The target is UPF0102 protein COB46_09095 from a Rhodospirillaceae bacterium.

Target sequence: MTVSGRAKTSTKKRAQQRGRWAEVLARTMLKLKGHKILAKNYKTKVGEIDIITRKNNVIGFVEVKARRSEREAAEAISQHQKSRIERTAEHFMVHQPEHQNCDMRFDVALVTGPVSIHILYDAWRP

Starting nanobody, numbered sequentially along the chain: EVQLVESGGGVVQPGGSLRLSCVASRIFLSRGLMAWYRQTPGNQRDWLATINRDMPLGYADSVKGRFTVSRDNAKNTVYLQMNSLRPEDTALYYCRDMLGRYWGQGTLVTVSS

Predicted starting complex, target first:
């Protein structure tokens, strides 16, 4: 009797673990760099943002990229994904009147290993 | 490059009105999230009003009911109508593209008794 069903889920579990771990590492690193976490997995009808932060008068809208290597992590975020993030950030700002005086910045957290993380501030401008 | 140019500032007596304009190049305001700010010497810029492609989104309490933000898509221009001006409204006024984080150079408004 084979147990082939268990083998089918192994790769999905590893990818899911990398994603959860990457988001935890990114939030931890952002906190260590002095950012306040305003939201995690902020979802709207138009899109989702992984992490929203504030440091001084800047709101950071952070996309977490979890890859197995830095070569894979160098892939650009598609224009479609950028547009969805931008519209979602606009919704956040509209519904957060206490933050209207803040700048908006779009960042990327590149996670390529257990302690290998780089925050790319101002990764694109619309 | 993107440029934002404010105009319409000047000297006015208390209670008077002015209309500021912000003309954009290299971007279309119909897609933009635009805001007006003002700054007095020695202080940070203060947010006043925000408008998206459809409608005004909000006003600072200090200007609610006196200032109105609007736009004219045909002229790629955003306006700030300022009524019932007070000496406290004296400042350098800026428009801003919020998503791209572009500032204009500002236009000076002086309200003097």
């Amino acid at each position: 009797m084979t147990v082939s069903g268990r083998a089918k889920t192994s790769t999905k579990k590893r990818a899911q673990q990398r994603g959860r771990w990457a988001e935890v590492l990114a939030r931890t690193m952002l906190k260590l760099k002095g950012h306040k976490i305003l939201a995690k997995n902020y979802k709207t009808k138009v899109g989702e943002i992984d992490i929203i932060t504030r440091k001084n008068n800047v709101i950071g809208f952070v996309e977490v990229k979890a890859r197995r290597s830095e070569r894979e992590a160098a892939e650009a975020i598609s224009q479609h994904q950028k547009s969805r993030i931008e519209r979602t950030a606009e919704h956040f700002m509209v519904h957060q009147p206490e933050h209207q005086n803040c700048d908006m910045r779009f960042d990327v957290a590149l996670v390529t290993g257990p302690v290998s993380i780089h925050i790319l501030y101002d990764a694109w401008r619309p | 490059e993107v440029q934002l140019v404010e105009s319409g500032g000047g000297v006015v007596q208390p209670g008077g009105s002015l209309r500021l304009s912000c003309v954009a190049s290299r971007i279309f305001l119909s897609r933009g999230l635009m805001a007006w700010y003002r700054q007095t010497p020695g202080n940070q810029r203060d947010w006043l009003a925000t408008i998206n492609r459809d409608m005004p989104l909000g006003y600072a309490d200090s200007v609610k009911g006196r200032f109105t933000v609007s736009r004219d898509n045909a002229k790629n221009t955003v306006y700030l109508q300022m009524n019932s001006l007070r000496p406290e409204d004296t400042a350098l006024y800026y428009c801003r593209d919020m998503l791209g984080r572009y500032w204009g150079q500002g236009t000076l408004v002086t309200v003097s008794s």

Nothing here is measured: the structures and the effects on binding all come from prediction.

Q: Binder Gly32, in CDR1, has no stable contact with the target. Would the G32K mutant be predicted to outdo the starting design, our reference?

A: No, neither is preferred, so the reference stays. Lys32 only grazes target Pro126, and binder Leu99 picks up target Glu86. The added charge finds no partner, which may explain the tie.

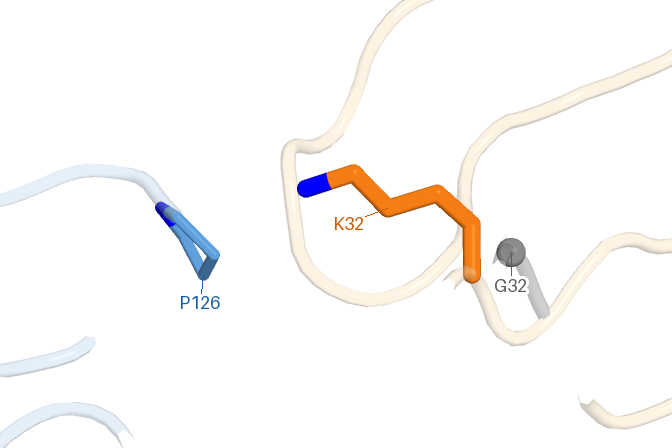
G32K near target Pro126, with the old side chain gray, the new one orange and target residues blue. Throughout, dashed lines are the polar contacts of just the one model drawn; the description keeps to bonds found in a majority of the models.

Q: Binder Leu33, in CDR1, grazes target Glu90. Is L33K tolerated without loss of predicted affinity?

A: No, predicted affinity falls. The mutant has no reliable pose. Despite the acid nearby, a long charged side chain may be hard to accommodate here.

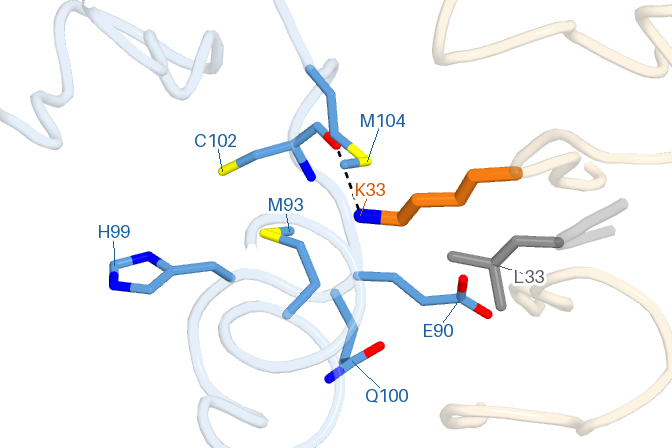
L33K with target Glu90, Met93 and Met104.

Q: In CDR3, binder Arg96 forms a salt bridge with target Asp103, and Gly100 brushes target Arg125 and Pro126. Is my colleague right that R96T+G100P should bind more poorly than the reference?

A: Yes, it is predicted to bind far more poorly, with no dependable pose. Threonine cannot form the salt bridge and proline restricts the backbone, so either could be responsible.

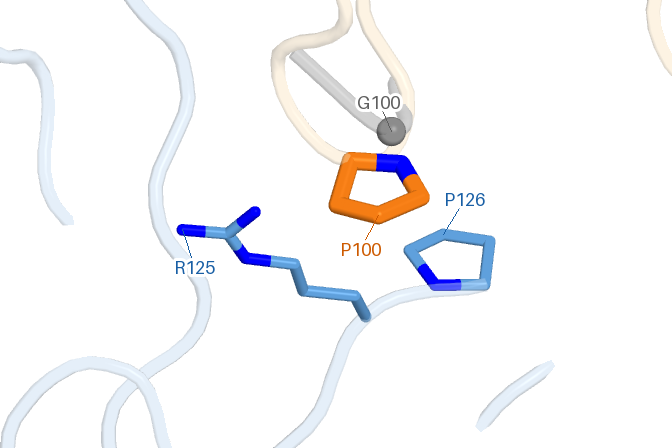
G100P, overlaid on the reference pose, with target Arg125 and Pro126.

Q: R96S changes only the binder arginine that pairs with target Asp103. Does predicted binding improve?

A: No, it is far worse, and the mutant cannot be placed with confidence. Serine is short and neutral, so this single replacement suggests that the charge pair anchors the binder.

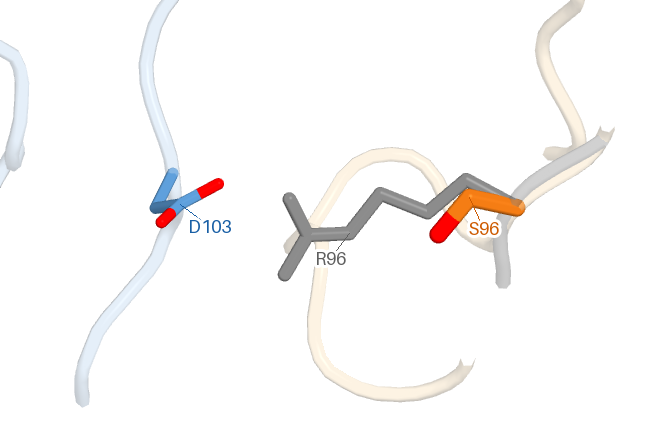
R96S, overlaid on the reference pose, with target Asp103.

Q: Neither binder Leu29, in CDR1, nor Asn52, in CDR2, contacts the target consistently. Does L29G+N52I favour or disfavour modelled binding?

A: It favours it, and becomes the reference. Gly29 stays out of contact, while Ile52 rests against Glu90 and Val94 on a target helix. Nonpolar contact with the valine and the glutamate's carbon chain plausibly helps, though neither replacement is tested alone.

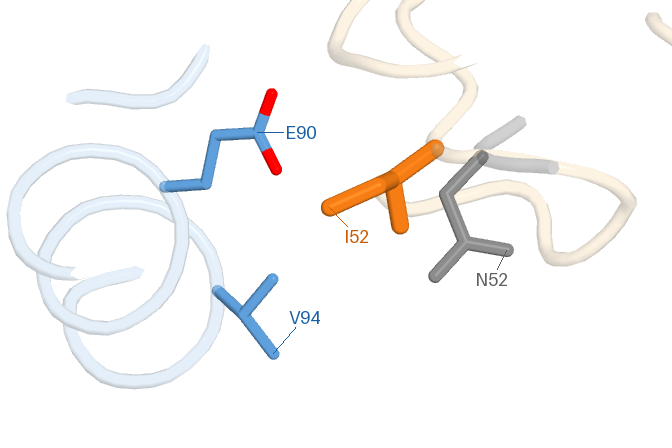
N52I with target Glu90 and Val94.

Q: Binder Leu57, in CDR2, lies against target Val94. In CDR3, Arg96 pairs with target Asp103, Leu99 covers target Glu90, Met104 and Phe106, and Tyr102 hydrogen-bonds to the backbone of target Pro126. Would L57R+R96M+L99D+Y102Q be predicted to outdo the reference?

A: No, the reference is far ahead, and the mutant has no trustworthy pose. Losing Arg96 could suffice, and Asp99 would bring an acid near target Glu90, but the effects cannot be separated.

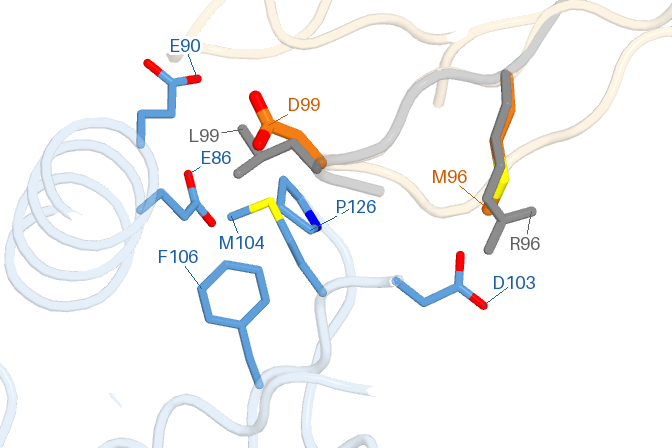
L99D and R96M, overlaid on the reference pose, with target Glu90, Asp103, Met104 and Phe106.

Q: Binder Gly100 skims target Arg125 and Pro126. Its neighbour Arg101 lies along target Met104 and Arg105, hydrogen-bonds to the Met104 backbone, and pairs with target Asp122 near the like-charged Arg125. Is G100R+R101S tolerated without loss of predicted affinity?

A: No, predicted affinity drops. Arg100 leans on target Pro126, but Ser101 holds no lasting contact. The new packing probably cannot repay what Arg101 supplied.

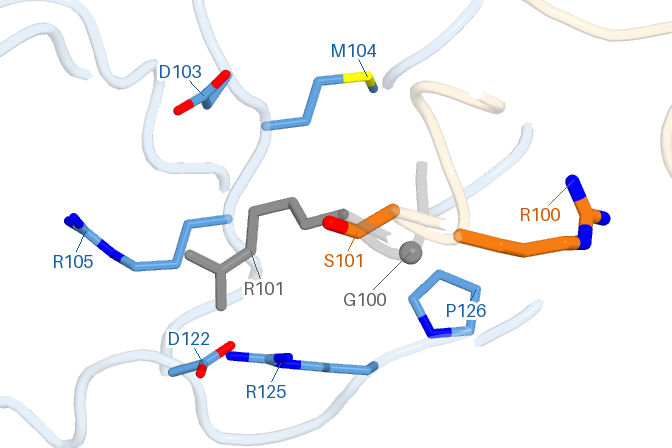
G100R and R101S with target Met104, Asp122, Arg125 and Pro126.

Q: R96L puts a hydrophobic side chain in place of the binder's partner for target Asp103. Is my colleague right to expect poorer binding?

A: Yes, predicted binding is far poorer, with no credible pose. Leucine serves no better than serine, suggesting that bulk cannot substitute for arginine's charge and reach.

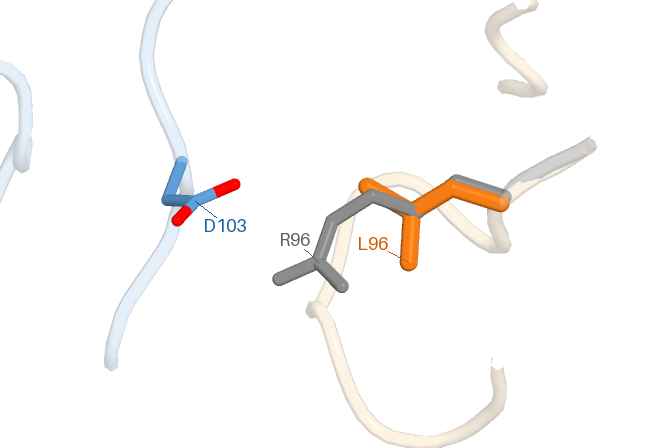
R96L, overlaid on the reference pose, with target Asp103.

Q: Binder Arg101 engages target Met104, Arg105 and Asp122. Is the binder predicted to bind better with R101K?

A: No, far worse, and its pose is uncertain. Lysine keeps the charge, so arginine's flat, hydrogen-bonding end probably matters beyond charge alone.

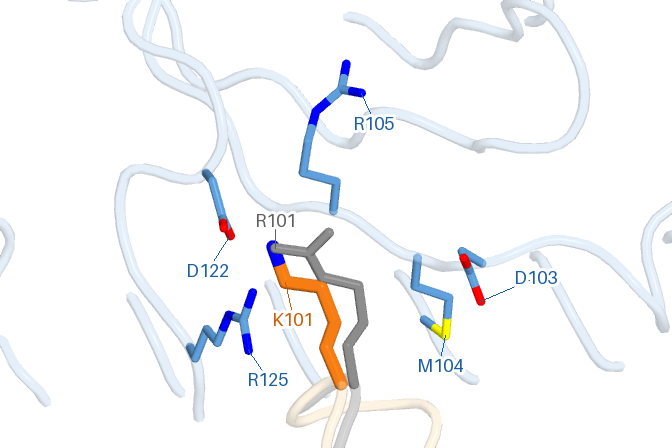
R101K, overlaid on the reference pose, with target Met104, Arg105 and Asp122.

Q: Binder Phe28, in CDR1, has no regular contact, Leu33 sits against target Met93, Arg53 in CDR2 grazes target Glu90, and Arg96 pairs with target Asp103. Does F28M+L33F+R53H+R96D favour or disfavour modelled binding?

A: It strongly disfavours it, leaving no reliable pose. Asp96 would be expected to repel target Asp103, which could mask whatever the other replacements do.

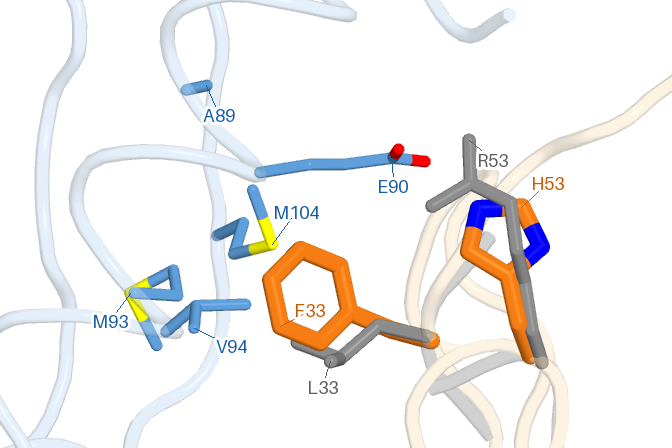
L33F and R53H, overlaid on the reference pose, with target Glu90, Met93 and Val94.

Q: Binder Leu99 covers target Glu90, Met104 and Phe106, while Arg101 engages target Met104, Arg105 and Asp122. Would L99K+R101H be predicted to outdo the reference?

A: No, they come out about level, and the reference stays. Lys99 forms a salt bridge with target Glu90 and lies against Met104 and Pro126. His101 loses the Asp122 pairing but keeps the hydrogen bond to the Met104 backbone, adds one to target Arg125, and packs against Asp103 and Arg125. Binder Met98 also gains target Cys102 and a backbone hydrogen bond with Met104. These gains may offset the lost salt bridge.

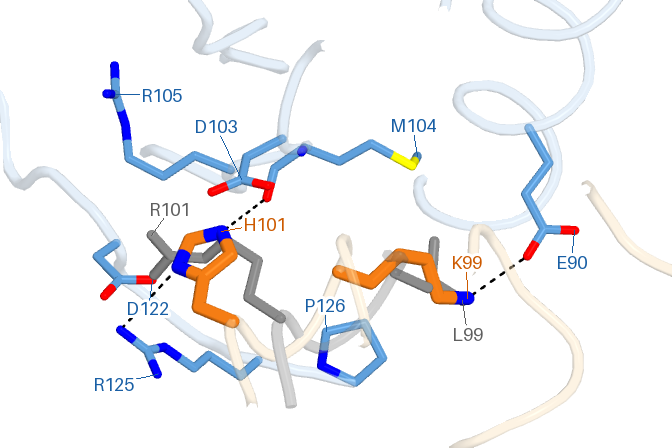
L99K and R101H with target Glu90, Met104, Asp122 and Arg125.

Q: In the reference carrying L29G+N52I, binder Gly32 lightly touches target Glu90. Is G32K tolerated here without loss of predicted affinity?

A: Yes, predicted affinity even improves, and this becomes the reference. Lys32 also only grazes target Glu90, so contacts do not explain the gain. Longer-range attraction to the acid is possible, and the earlier tie suggests that the background matters.

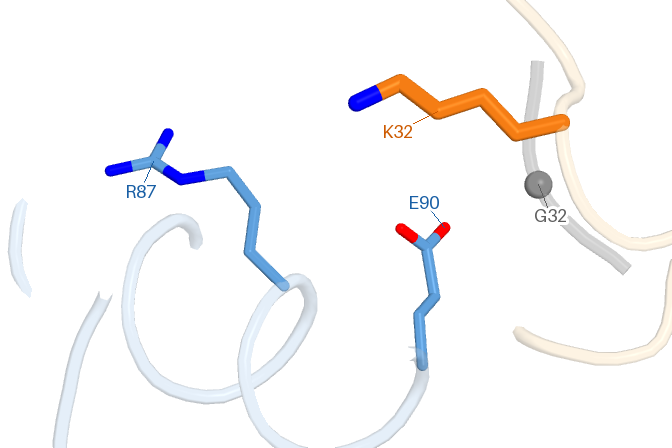
G32K with target Arg87 and Glu90.

Q: Binder Pro56, in CDR2, makes no stable target contact. Is my colleague right that P56I should bind more poorly than the reference?

A: Yes, far more poorly in the prediction. Ile56 makes no contact either. Binder Ile52 gains target Glu90, Met98 gains a backbone hydrogen bond with target Met104, and Arg101 shifts its packing from target Arg125 to Asp103. None of this explains the drop, although proline may help shape this version of the loop.

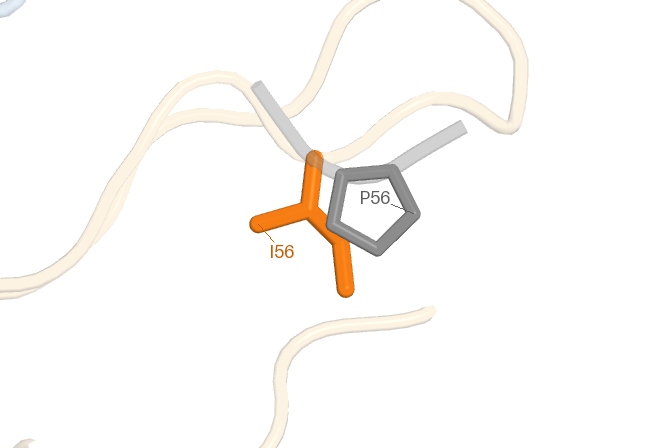
P56I, with no target residue close enough to draw.

Q: Binder Leu57 rests on target Val94 and Gln100, while Arg101 pairs with target Asp122 and lies against Arg125. Does predicted binding improve with L57Y+R101V?

A: No, it is far worse, and no pose is convincing. Valine lacks arginine's reach and side-chain hydrogen bonds, and tyrosine may crowd the helix. Either could contribute.

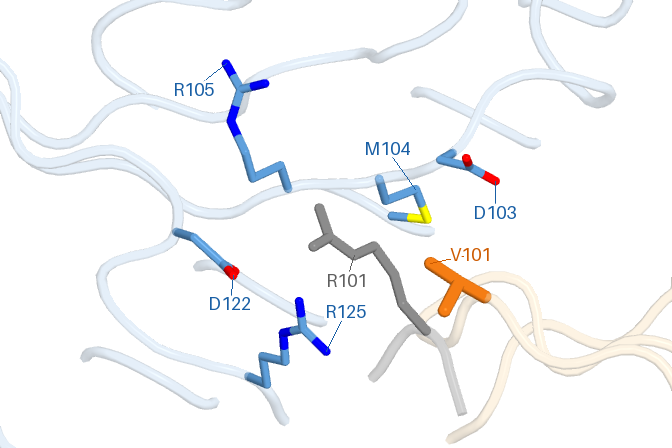
R101V with target Met104, Asp122 and Arg125.

Q: Binder Arg31, in CDR1, hydrogen-bonds to the backbone of target Pro126, and Leu99 covers target Glu90, Met104, Phe106 and Pro126. Does R31W+L99N favour or disfavour modelled binding?

A: It strongly disfavours it. Trp31 settles against target Glu90 and Pro126, but Asn99 only skims Met104, Phe106 and Pro126. CDR2 gains contacts with target Glu90 and Val94, while binder Gly58 and Arg101 lose some of theirs. Short, polar asparagine probably covers the hydrophobic patch poorly, though tryptophan may share the blame.

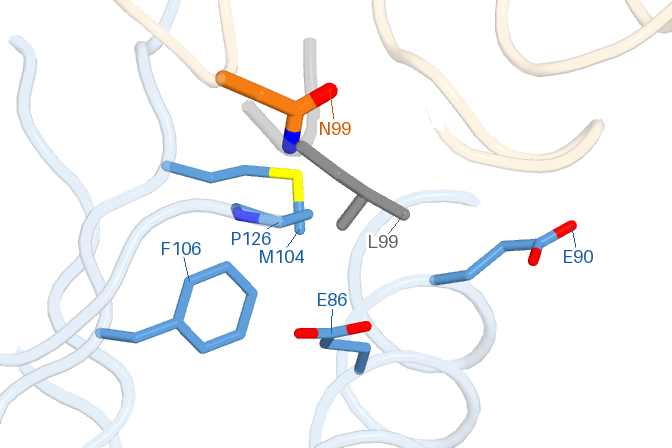
L99N with target Met104, Phe106 and Pro126.

Q: Binder Leu57 lies against target Val94 and Gln100. Would L57T be predicted to outdo the reference?

A: Yes, it is predicted to bind better and becomes the reference. Thr57 keeps only Val94. Binder Arg101 trades packing against target Arg125 for a backbone hydrogen bond to it, and gains Asp103. Binder Leu33 loses target Met104, and Gly58 loses its hydrogen bond to target Gln100. The smaller side chain may let the binder settle differently, but the contacts give no clear reason.

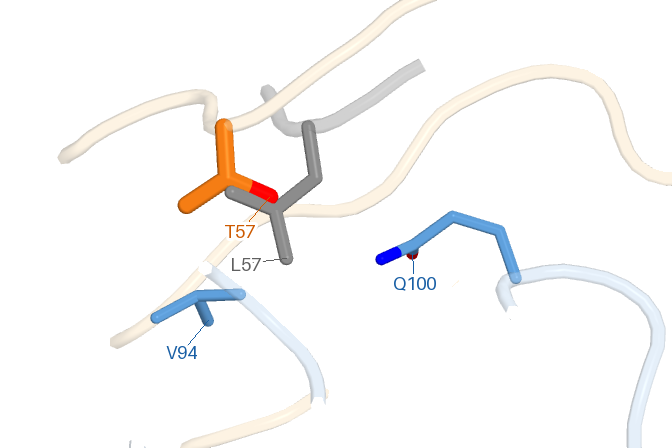
L57T with target Val94 and Gln100.

Q: Binder Leu33 now sits against target Glu90 and Met93. Is L33A tolerated without loss of predicted affinity?

A: No, predicted affinity falls. Ala33 only brushes target Met104, and binder Arg101 loses its backbone hydrogen bond to target Arg125. Binder Ile52 reaches target Met93, and Trp47 and Thr50 hydrogen-bond to the backbone of target Gln100. In this background, those gains apparently do not replace leucine's packing.

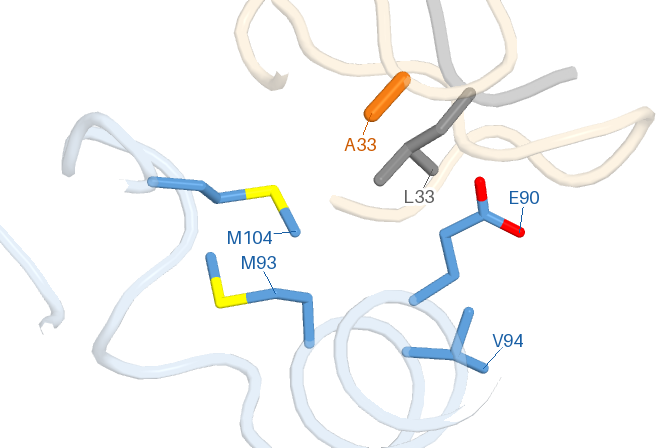
L33A with target Glu90, Met93 and Met104.

Q: Binder Arg31 hydrogen-bonds to the backbone of target Pro126, Leu33 touches target Glu90 and Met93, and Met55 and Pro56 in CDR2 have no stable contacts. Is my colleague right that R31L+L33A+M55G+P56I should bind more poorly than the reference?

A: No, it is predicted to bind more strongly and is carried forward. Leu31 and Gly55 make no lasting contact, but Ala33 meets target Glu90 and Ile56 reaches Val94. Binder Lys32 forms a salt bridge with target Glu86, Thr50 gains Val94, and framework Trp47 moves its packing from target Asn101 to Pro97. Arg101 loses its backbone hydrogen bond to target Arg125.

L33A and P56I each hurt alone, so context matters. Perhaps Gly55 lets CDR2 bend toward the helix while Ala33 makes room, but no single replacement can be credited.

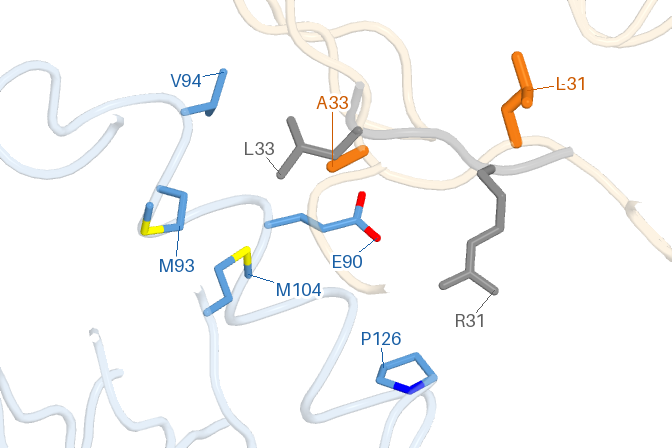
L33A and R31L with target Glu90, Met93 and Pro126.

The best design overall carries L29G+R31L+G32K+L33A+N52I+M55G+P56I+L57T. It has a confidently modelled interface and is predicted to bind far better than the starting nanobody.

Final sequence: EVQLVESGGGVVQPGGSLRLSCVASRIFGSLKAMAWYRQTPGNQRDWLATIIRDGITGYADSVKGRFTVSRDNAKNTVYLQMNSLRPEDTALYYCRDMLGRYWGQGTLVTVSS

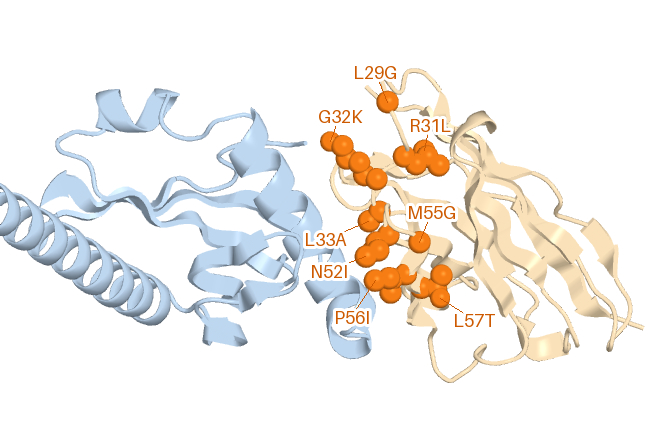
The final complex, with the target pale blue, the binder pale orange and the changed side chains as orange spheres.

Against this target, the predictions favour keeping CDR3 intact. Binder Arg96 pairs with target Asp103, and every mutant lacking it fares far worse. Position 101 suits arginine, which reaches target Asp122 and the Met104 backbone. Histidine holds level there alongside Lys99, but lysine does not substitute. Position 99 suits leucine over target Met104, Phe106 and Pro126, or possibly lysine with its long carbon chain.

On the target helix, the predictions favour nonpolar contact around Val94, supplied by binder Ile52, Ile56 and Thr50, and positive charge facing Glu86 and Glu90, supplied by Lys32 and Arg53. Threonine is preferred to leucine at binder position 57. Framework Tyr37 and Trp47, never varied, hold the target's Gln100 region.

The predictions argue against removing Arg96 or placing lysine at binder position 33 and, less certainly, against short polar residues at 99 or 101. Ala33 and Ile56 are favoured only as part of the combination with Leu31 and Gly55.